An aspartate wedged between a cysteine and an arginine marks one loop of the binding site on this target, a DUF7455 domain-containing protein from Actinomycetes. The binder is a nanobody. All structures and binding outcomes here are computational estimates, and none has been measured.

Target sequence: MNSTLTPPPETVAPPAADERCDRCNAAGKLRITLVSGSELVFCGHHANKYAEDLVKITERFATEPDFSWRGADLMAN

Starting nanobody: QVQLQESGGGLVQPGGSLRLSCAASGFTGDPFVSSWVRQAPGEGREWVSSINAITGRIYYDDSVKGRFTIARDNVKNTLYLLMDSLKSDDTAVYYCTTVPDFGRDHIGPEVWGQGTQVTVSS

A model of the two together, with the target as the first chain:
């Protein structure tokens, strides 16, 4: 995905079908964007395992439609 | 606690090359993901490249793919960015960042270096 104009990002896309967890290589369920603009992808297991640490560094996130991320609940509260 | 310091920036002509280095110290964890991020004057930060120390996977922004190479020397605890075919649009302060792995299912906050200036100008 390449663009000559980069509007302010308001959302991120869920992980693509071939994207793998940055911790374990299982299929990605969560994509986060850090304040730096760096992205990380996590499977459901690691997304929830790290949720408390991830909410402290996540600027934006997206999940696959069928995945409920525990971190979303932590950020809402 | 990890501390990061970049070096290797400078002034180069278009088409030139530079190698940036990022030395890491402070031994309270291993890197999980390390990245290069750049910021041009008056602009937001732009992610450039990342390397995952766990999986070995490497990622590049499309604007630098084929021109930049990220690498890591685990013996020296040093992250590199080899920049070839530099363009004026590459002018920016380049920061290295790292997300540490502290073990016991904890990852640390993202750590930033001080930045090194790269200027591509005729």
């Amino acid at each position: 995905m390449n663009s000559t104009l980069t509007p302010p990002p308001e959302t991120v896309a869920p992980p693509a079908a071939d994207e793998r967890c940055d911790r374990c290589n299982a299929a990605g369920k969560l994509r986060i964007t850090l304040v730096s603009g760096s992205e990380l992808v996590f499977c459901g297991h690691h997304a929830n395992k790290y949720a408390e640490d991830l909410v402290k560094i996540t600027e934006r996130f997206a999940t696959e439609p069928d995945f409920s991320w525990r971190g979303a609940d932590l950020m809402a509260n | 606690q990890v501390q990061l310091q970049e070096s290797g920036g400078g002034l180069v002509q278009p088409g030139g090359s530079l190698r940036l280095s990022c030395a890491a110290s402070g031994f309270t964890g291993d890197p999980f993901v390390s990245s290069w991020v750049r910021q041009a004057p008056g602009e937001g930060r732009e992610w450039v490249s990342s390397i995952n120390a766990i999986t070995g996977r490497i990622y590049y922004d499309d604007s630098v793919k084929g021109r930049f190479t990220i690498a890591r020397d685990n013996v020296k605890n040093t992250l590199y960015l080899l920049m070839d075919s530099l363009k004026s649009d590459d002018t920016a302060v380049y920061y290295c960042t790292t997300v540490p792995d502290f073990g016991r299912d904890h990852i640390g906050p993202e750590v930033w270096g001080q930045g090194t200036q790269v200027t591509v100008s005729s």

Numbering runs sequentially along each chain, without an antibody scheme, and every mutation is in the binder.

## D105G and H106N

What do D105G and H106N do in CDR3, where D105 forms a salt bridge with target K49 and H106 hydrogen-bonds to target D53?

Predicted binding is weaker, so the starting design stays. Both new residues only graze the target helix. Losing the two polar links is the likely cost, though their shares cannot be separated.

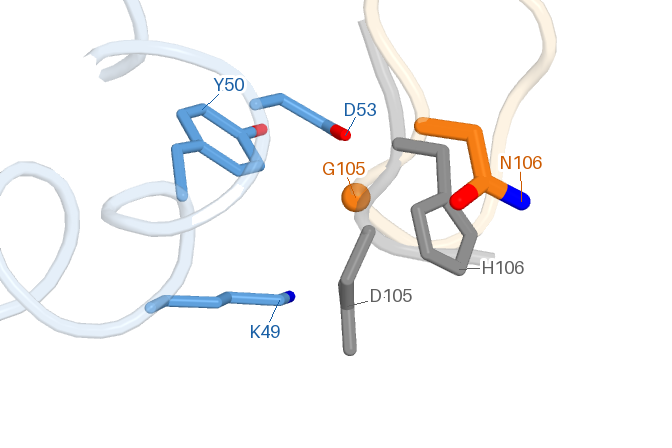
D105G and H106N, with old side chains gray, new ones orange, and target K49, Y50 and D53 blue. Only one of the repeated predictions is pictured each time, with dashes for its possible hydrogen bonds; only those that persist from model to model count as bonds in the text.

## F32L

In CDR1, F32 rests against target D22, R23, L40 and F42. How does F32L fare?

It is expected to enhance affinity and is carried forward. Leucine meets the same residues only lightly, while binder I107 gains contact with target D53 and binder H106 loses its hydrogen bond there. These contacts do not clearly explain the gain.

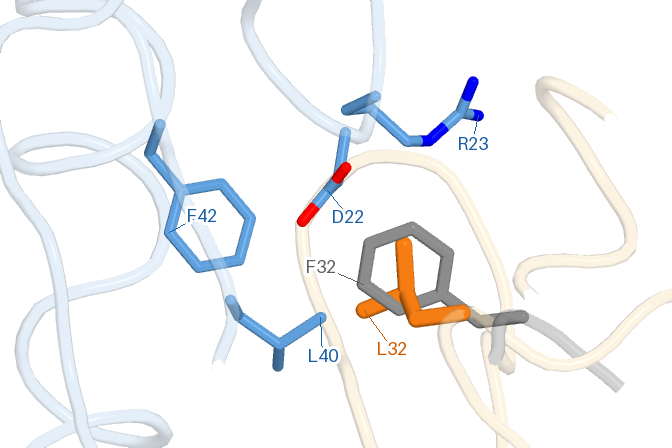
F32L beside target D22, R23, L40 and F42.

## R104T and E110P

In CDR3, R104 has no stable partner, while E110 touches target L34 and hydrogen-bonds to target S36. What follows from R104T with E110P?

The mutant scores below the best design so far. T104 remains unengaged, and P110 touches target I57 instead. Proline's side chain cannot hydrogen-bond, which may account for the drop, although CDR2 contacts also rearrange.

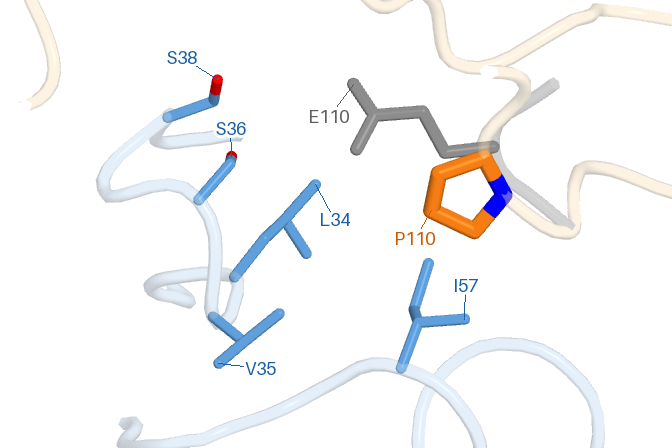
E110P with target L34, V35, S36, S38 and I57.

## R104P

What if the unengaged R104 changes alone, through R104P?

Predicted binding is about the same, and the mutation is not kept. The backbone at 104 gains a hydrogen bond to target K49. The arginine side chain appears dispensable.

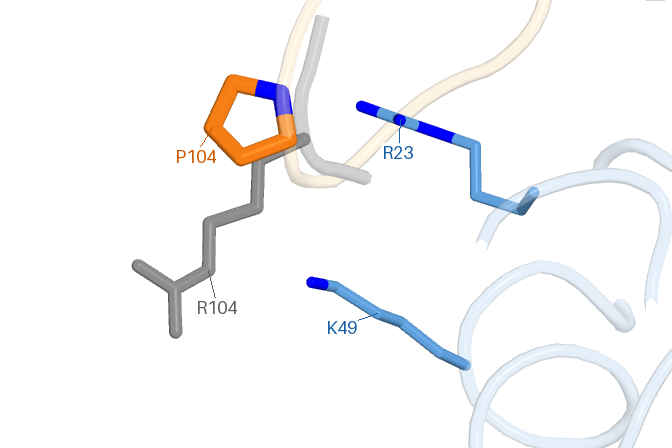
R104P near target R23 and K49.

## N52W and I107R

N52 in CDR2 hydrogen-bonds to target D22, and I107 in CDR3 nestles against target Y50, D53 and L54. What happens with N52W and I107R?

The pair is predicted to impair binding severely. No reliable bound arrangement emerges, so there are no contacts to interpret. Tryptophan's bulk or a charge on the helix's hydrophobic face could each be responsible.

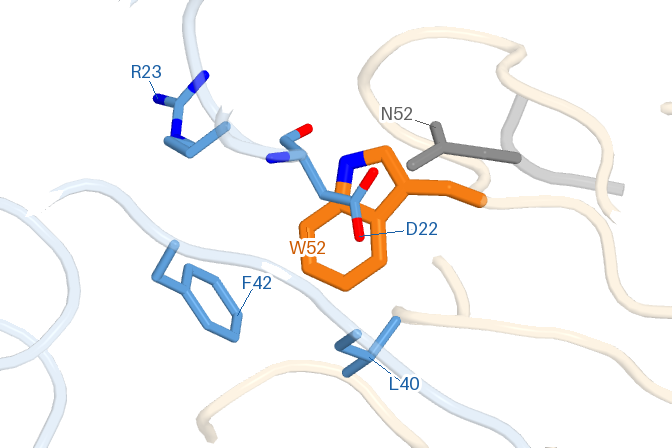
N52W with target D22, R23, L40 and F42.

## L32V and S35L

In CDR1, L32 brushes target D22, R23, L40 and F42, and S35 hydrogen-bonds to target S38. How do L32V and S35L compare?

This is a far poorer predicted binder, and it cannot be placed on the target with confidence. Valine shortens the reach at 32, while leucine replaces a small hydroxyl side chain with hydrophobic bulk at 35. Either might spoil the fit.

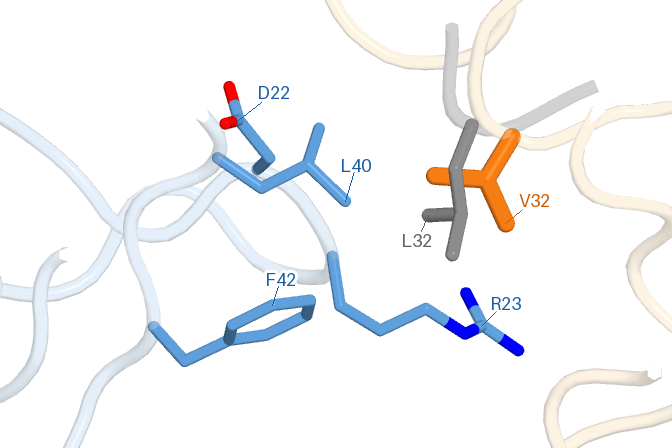
L32V with target D22, R23, L40 and F42.

## E110N

Binder E110 lies against target L34 and bonds to target S36. What does E110N do?

It is expected to reduce affinity sharply. Asparagine hardly reaches either residue. Together with the proline mutant, this suggests that the position needs glutamate's length and hydrogen-bond acceptors.

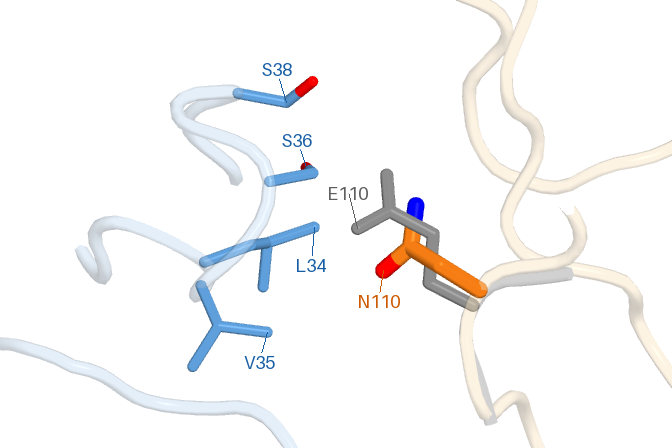
E110N beside target L34, V35, S36 and S38.

## V33F

V33 in CDR1 sits on target L40. What is the effect of V33F?

Predicted binding weakens. The ring touches both S38 and L40 of the target, but binder T55 loses contact with target D22. The added bulk may displace neighbouring CDR2.

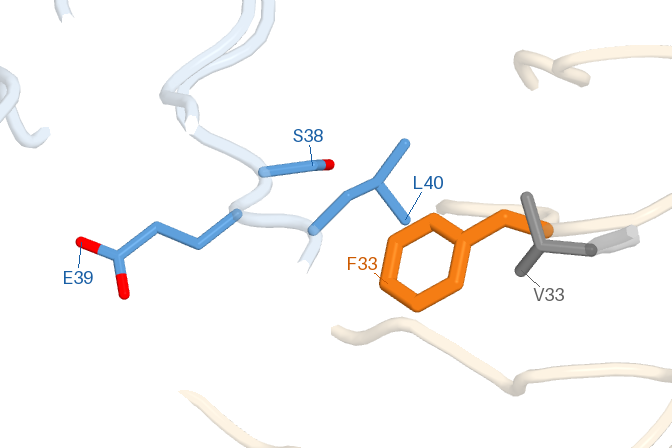
V33F against target S38, E39 and L40.

## P109V

P109 in CDR3 only skims target I57. How does P109V fare?

It scores below the best design so far, still the F32L mutant. Valine settles against target K56 and I57, but CDR2 loses hydrogen bonds to target N25 and the D22 backbone. Proline's rigidity may matter more than the extra packing.

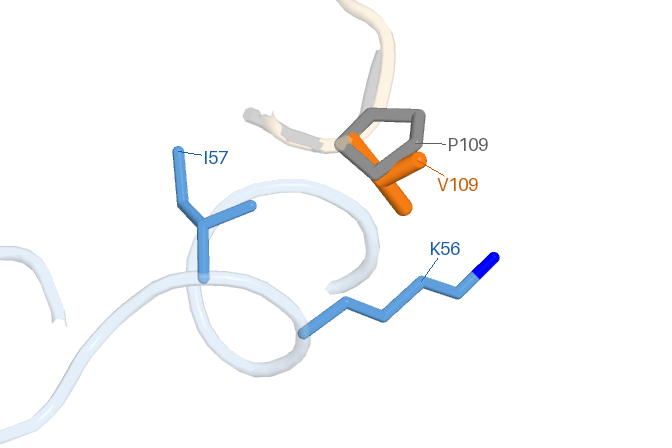
P109V beside target K56 and I57.

## D101V and H106R

In CDR3, D101 forms a salt bridge with target R23, and H106 now only grazes target Y50 and D53. What comes of D101V with H106R?

The pair is predicted to improve binding, and both mutations join F32L. R106 forms a salt bridge with target D53, despite the nearby positive charge of target K56. V101 scarcely touches target R23, but binder D105 takes over that salt bridge. The gain plausibly comes from adding a charge pair while R23 keeps a partner, though neither mutation is tested alone.

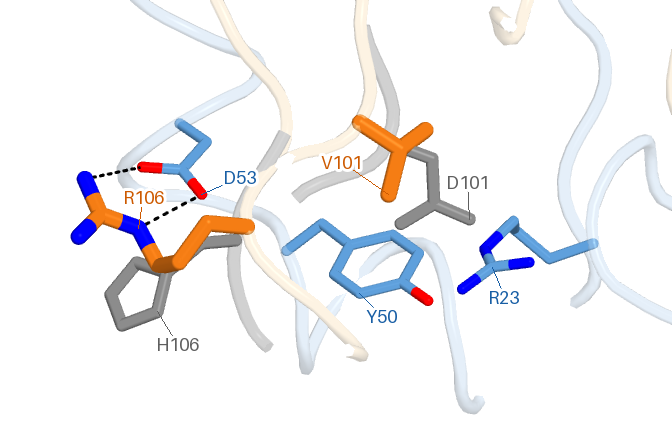
H106R and D101V with target R23, Y50 and D53.

## D105M

Binder D105 now pairs with target R23 and K49 and hydrogen-bonds to target Y50. What does D105M change?

The mutant is a poorer predicted binder. Methionine retains only packing against K49. A negative charge seems to suit this spot between two basic target residues.

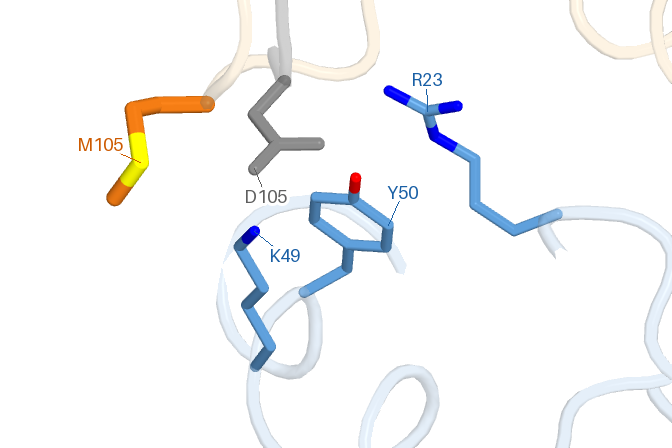
D105M among target R23, K49 and Y50.

## N52Y

Binder N52 touches and hydrogen-bonds to target D22. What happens with N52Y?

Predicted binding is stronger, and this becomes the best design so far. Tyrosine lies against target D22 and L40 and hydrogen-bonds to the backbone of target E39. Its ring and hydroxyl probably help by spanning loop and strand, outweighing losses that include the bridge from binder D105 to target R23.

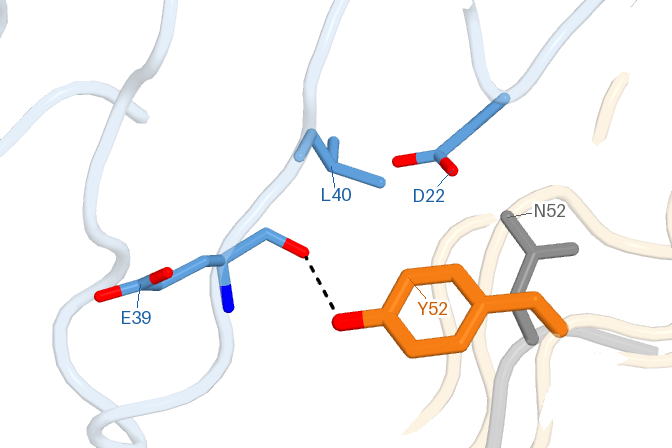
N52Y with target D22, E39 and L40.

## V99F and R106W

In CDR3, V99 lightly touches target L34 and I57, and R106 pairs with target D53. How do V99F and R106W fare?

They are expected to reduce affinity greatly. F99 packs against target L34, L40 and I57, but W106 makes little contact, and target D53 loses both its salt bridge and its hydrogen bond to the binder's I107 backbone. Lost charge, crowding or both may be responsible.

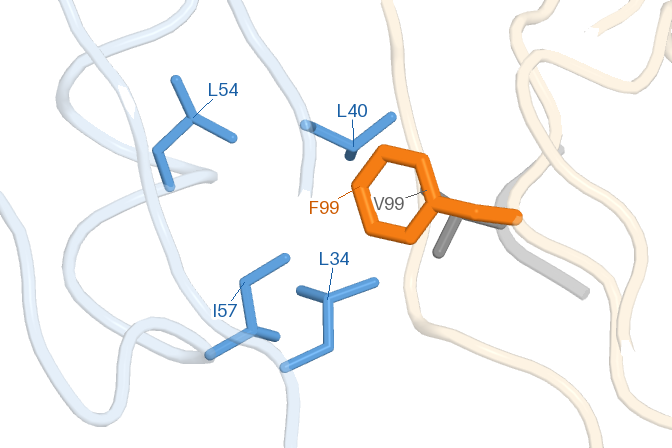
V99F among target L34, L40, L54 and I57.

## I107D

Binder I107 covers target Y50, D53 and L54, with its backbone bonded to D53. What does I107D do?

The mutant scores far below the best design so far. Aspartate finds no lasting contact, and the nanobody shifts so that its F102 occupies that patch. A carboxylate is probably unwelcome on a hydrophobic surface beside the target's acidic D53.

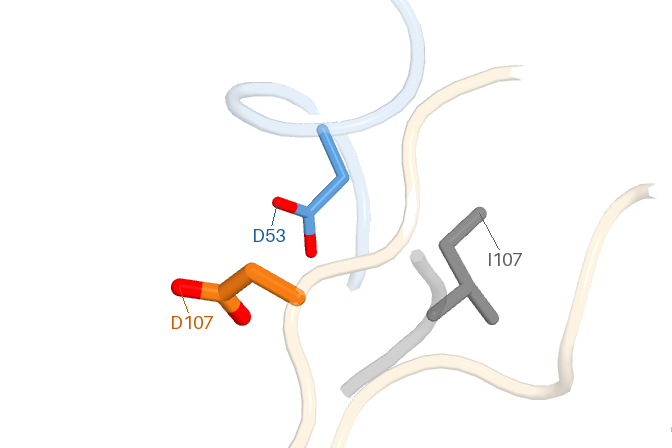
I107D near target D53, with the old binder laid onto the new pose.

## R57L

R57 in CDR2 forms a salt bridge with target D22 and a hydrogen bond with target N25. What follows from R57L?

It is predicted to impair binding. Leucine makes no consistent contact, suggesting that this polar loop is better served by arginine's reach and charge.

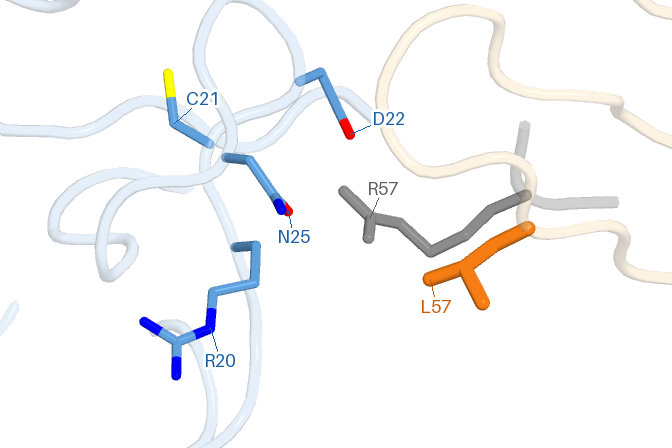
R57L near target R20, C21, D22 and N25.

## V33G and R106S

Binder V33 contacts target L40, while binder R106 pairs with target D53. What is the effect of V33G with R106S?

Predicted binding is much weaker. Glycine loses L40, serine hardly reaches the helix, and the hydrogen bond from binder S35 to target S38 disappears. Loosening two regions at once probably explains the size of the drop.

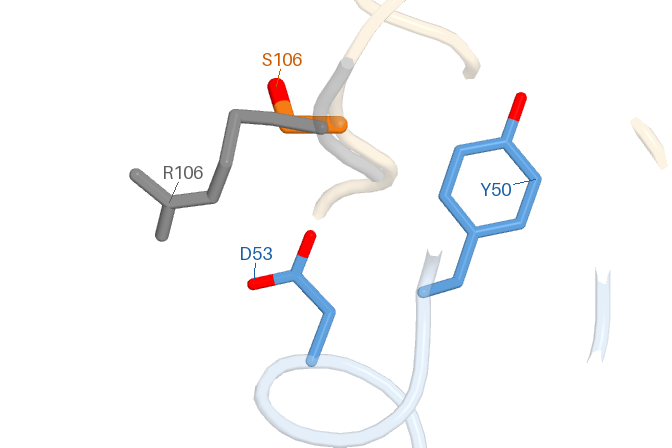
R106S beside target Y50 and D53.

## L32M and V101Y

Binder L32 now rests on target R23, L40 and F42, and binder V101 just brushes R23. How do L32M and V101Y compare?

They make a poorer predicted binder. Methionine adds contact with target D22 and tyrosine leans on target R23, but binder E110 loses its bond to the target's S36 backbone, and binder W112 leaves target V35. The new side chains may lift that edge of the interface.

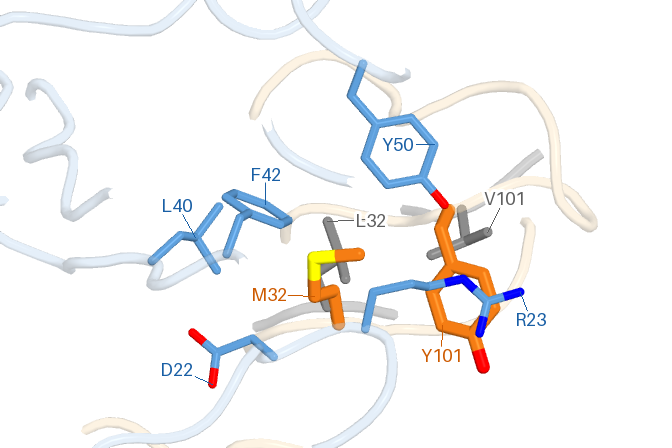
L32M and V101Y with target D22, R23, L40, F42 and Y50.

## Y52N and R104D

Binder Y52 engages target D22, E39 and L40, and the backbone of binder R104 now bonds to target K49. What comes of Y52N with R104D?

The pair is expected to reduce affinity substantially. N52 regains its hydrogen bond to D22 but gives up the strand, while D104 forms salt bridges with target R23 and K49. Removing tyrosine probably contributes, given the N52Y result, and the new charge pairs do not compensate.

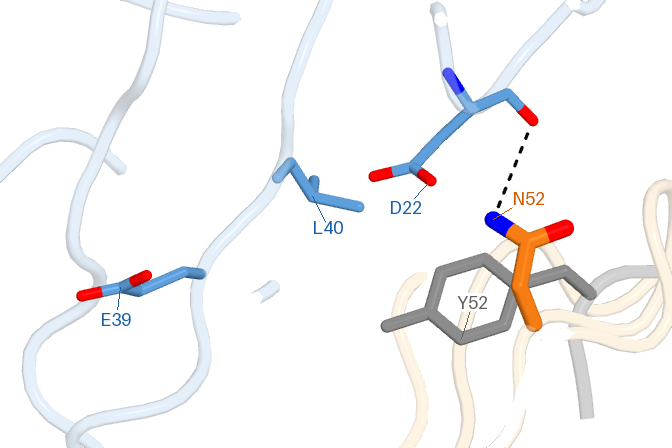
Y52N with target D22, E39 and L40.

## R104E and R106K

With binder R104 bonded through its backbone to target K49 and binder R106 paired with target D53, what do R104E and R106K do?

Predicted binding is essentially unchanged, and neither is kept. E104 preserves the backbone bond, while K106 only grazes target Y50 and D53. The salt bridge therefore seems dispensable here: a nearby positive charge may suffice, or the two mutations may offset each other.

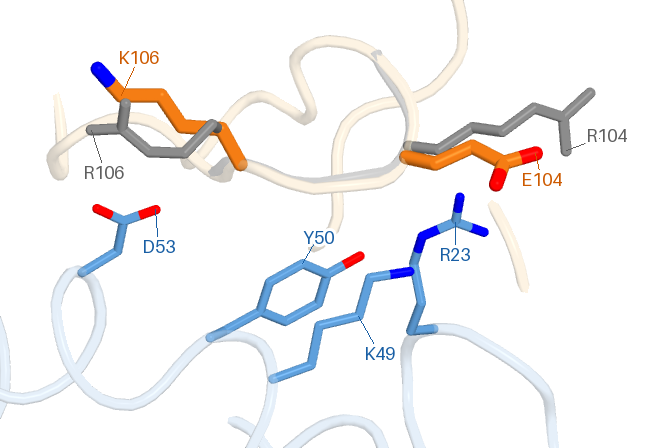
R104E and R106K with target R23, K49, Y50 and D53.

## The resulting design

The best design overall carries F32L, N52Y, D101V and H106R. It scores far above the starting nanobody, and its interface is predicted with confidence.

Its sequence: QVQLQESGGGLVQPGGSLRLSCAASGFTGDPLVSSWVRQAPGEGREWVSSIYAITGRIYYDDSVKGRFTIARDNVKNTLYLLMDSLKSDDTAVYYCTTVPVFGRDRIGPEVWGQGTQVTVSS

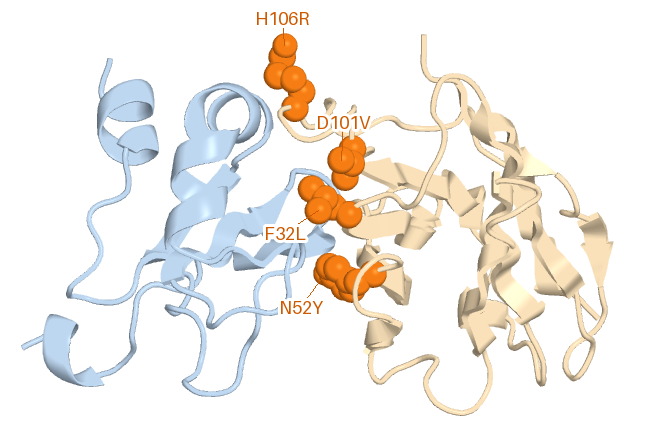
The whole final complex, with the target pale blue, the binder pale orange and the side chains that differ from the start as orange spheres.

## What does this target want from a binder?

Along the target helix, the predictions favor hydrophobic isoleucine at binder position 107, against Y50 and L54. Beside it they favor an acid at 105 for target K49 and a positive residue at 106 near target D53, with arginine's gain seen only alongside valine at 101. Position 104 tolerates some very different side chains.

On the target's loops and strands, they favor tyrosine at binder position 52 to span D22 and L40, arginine at 57 for D22 and N25, and glutamate at 110 for S36. Moderately sized hydrophobic residues, leucine at 32 and valine at 33, suit the patch around target L40. The binder's S35 and P109 also appear worth keeping.

The predictions argue against a charge at 107, an aromatic ring at 33, a shorter side chain at 110, and hydrophobic replacements at 57 or 105. Extra packing in one place is best avoided when it loosens these contacts elsewhere.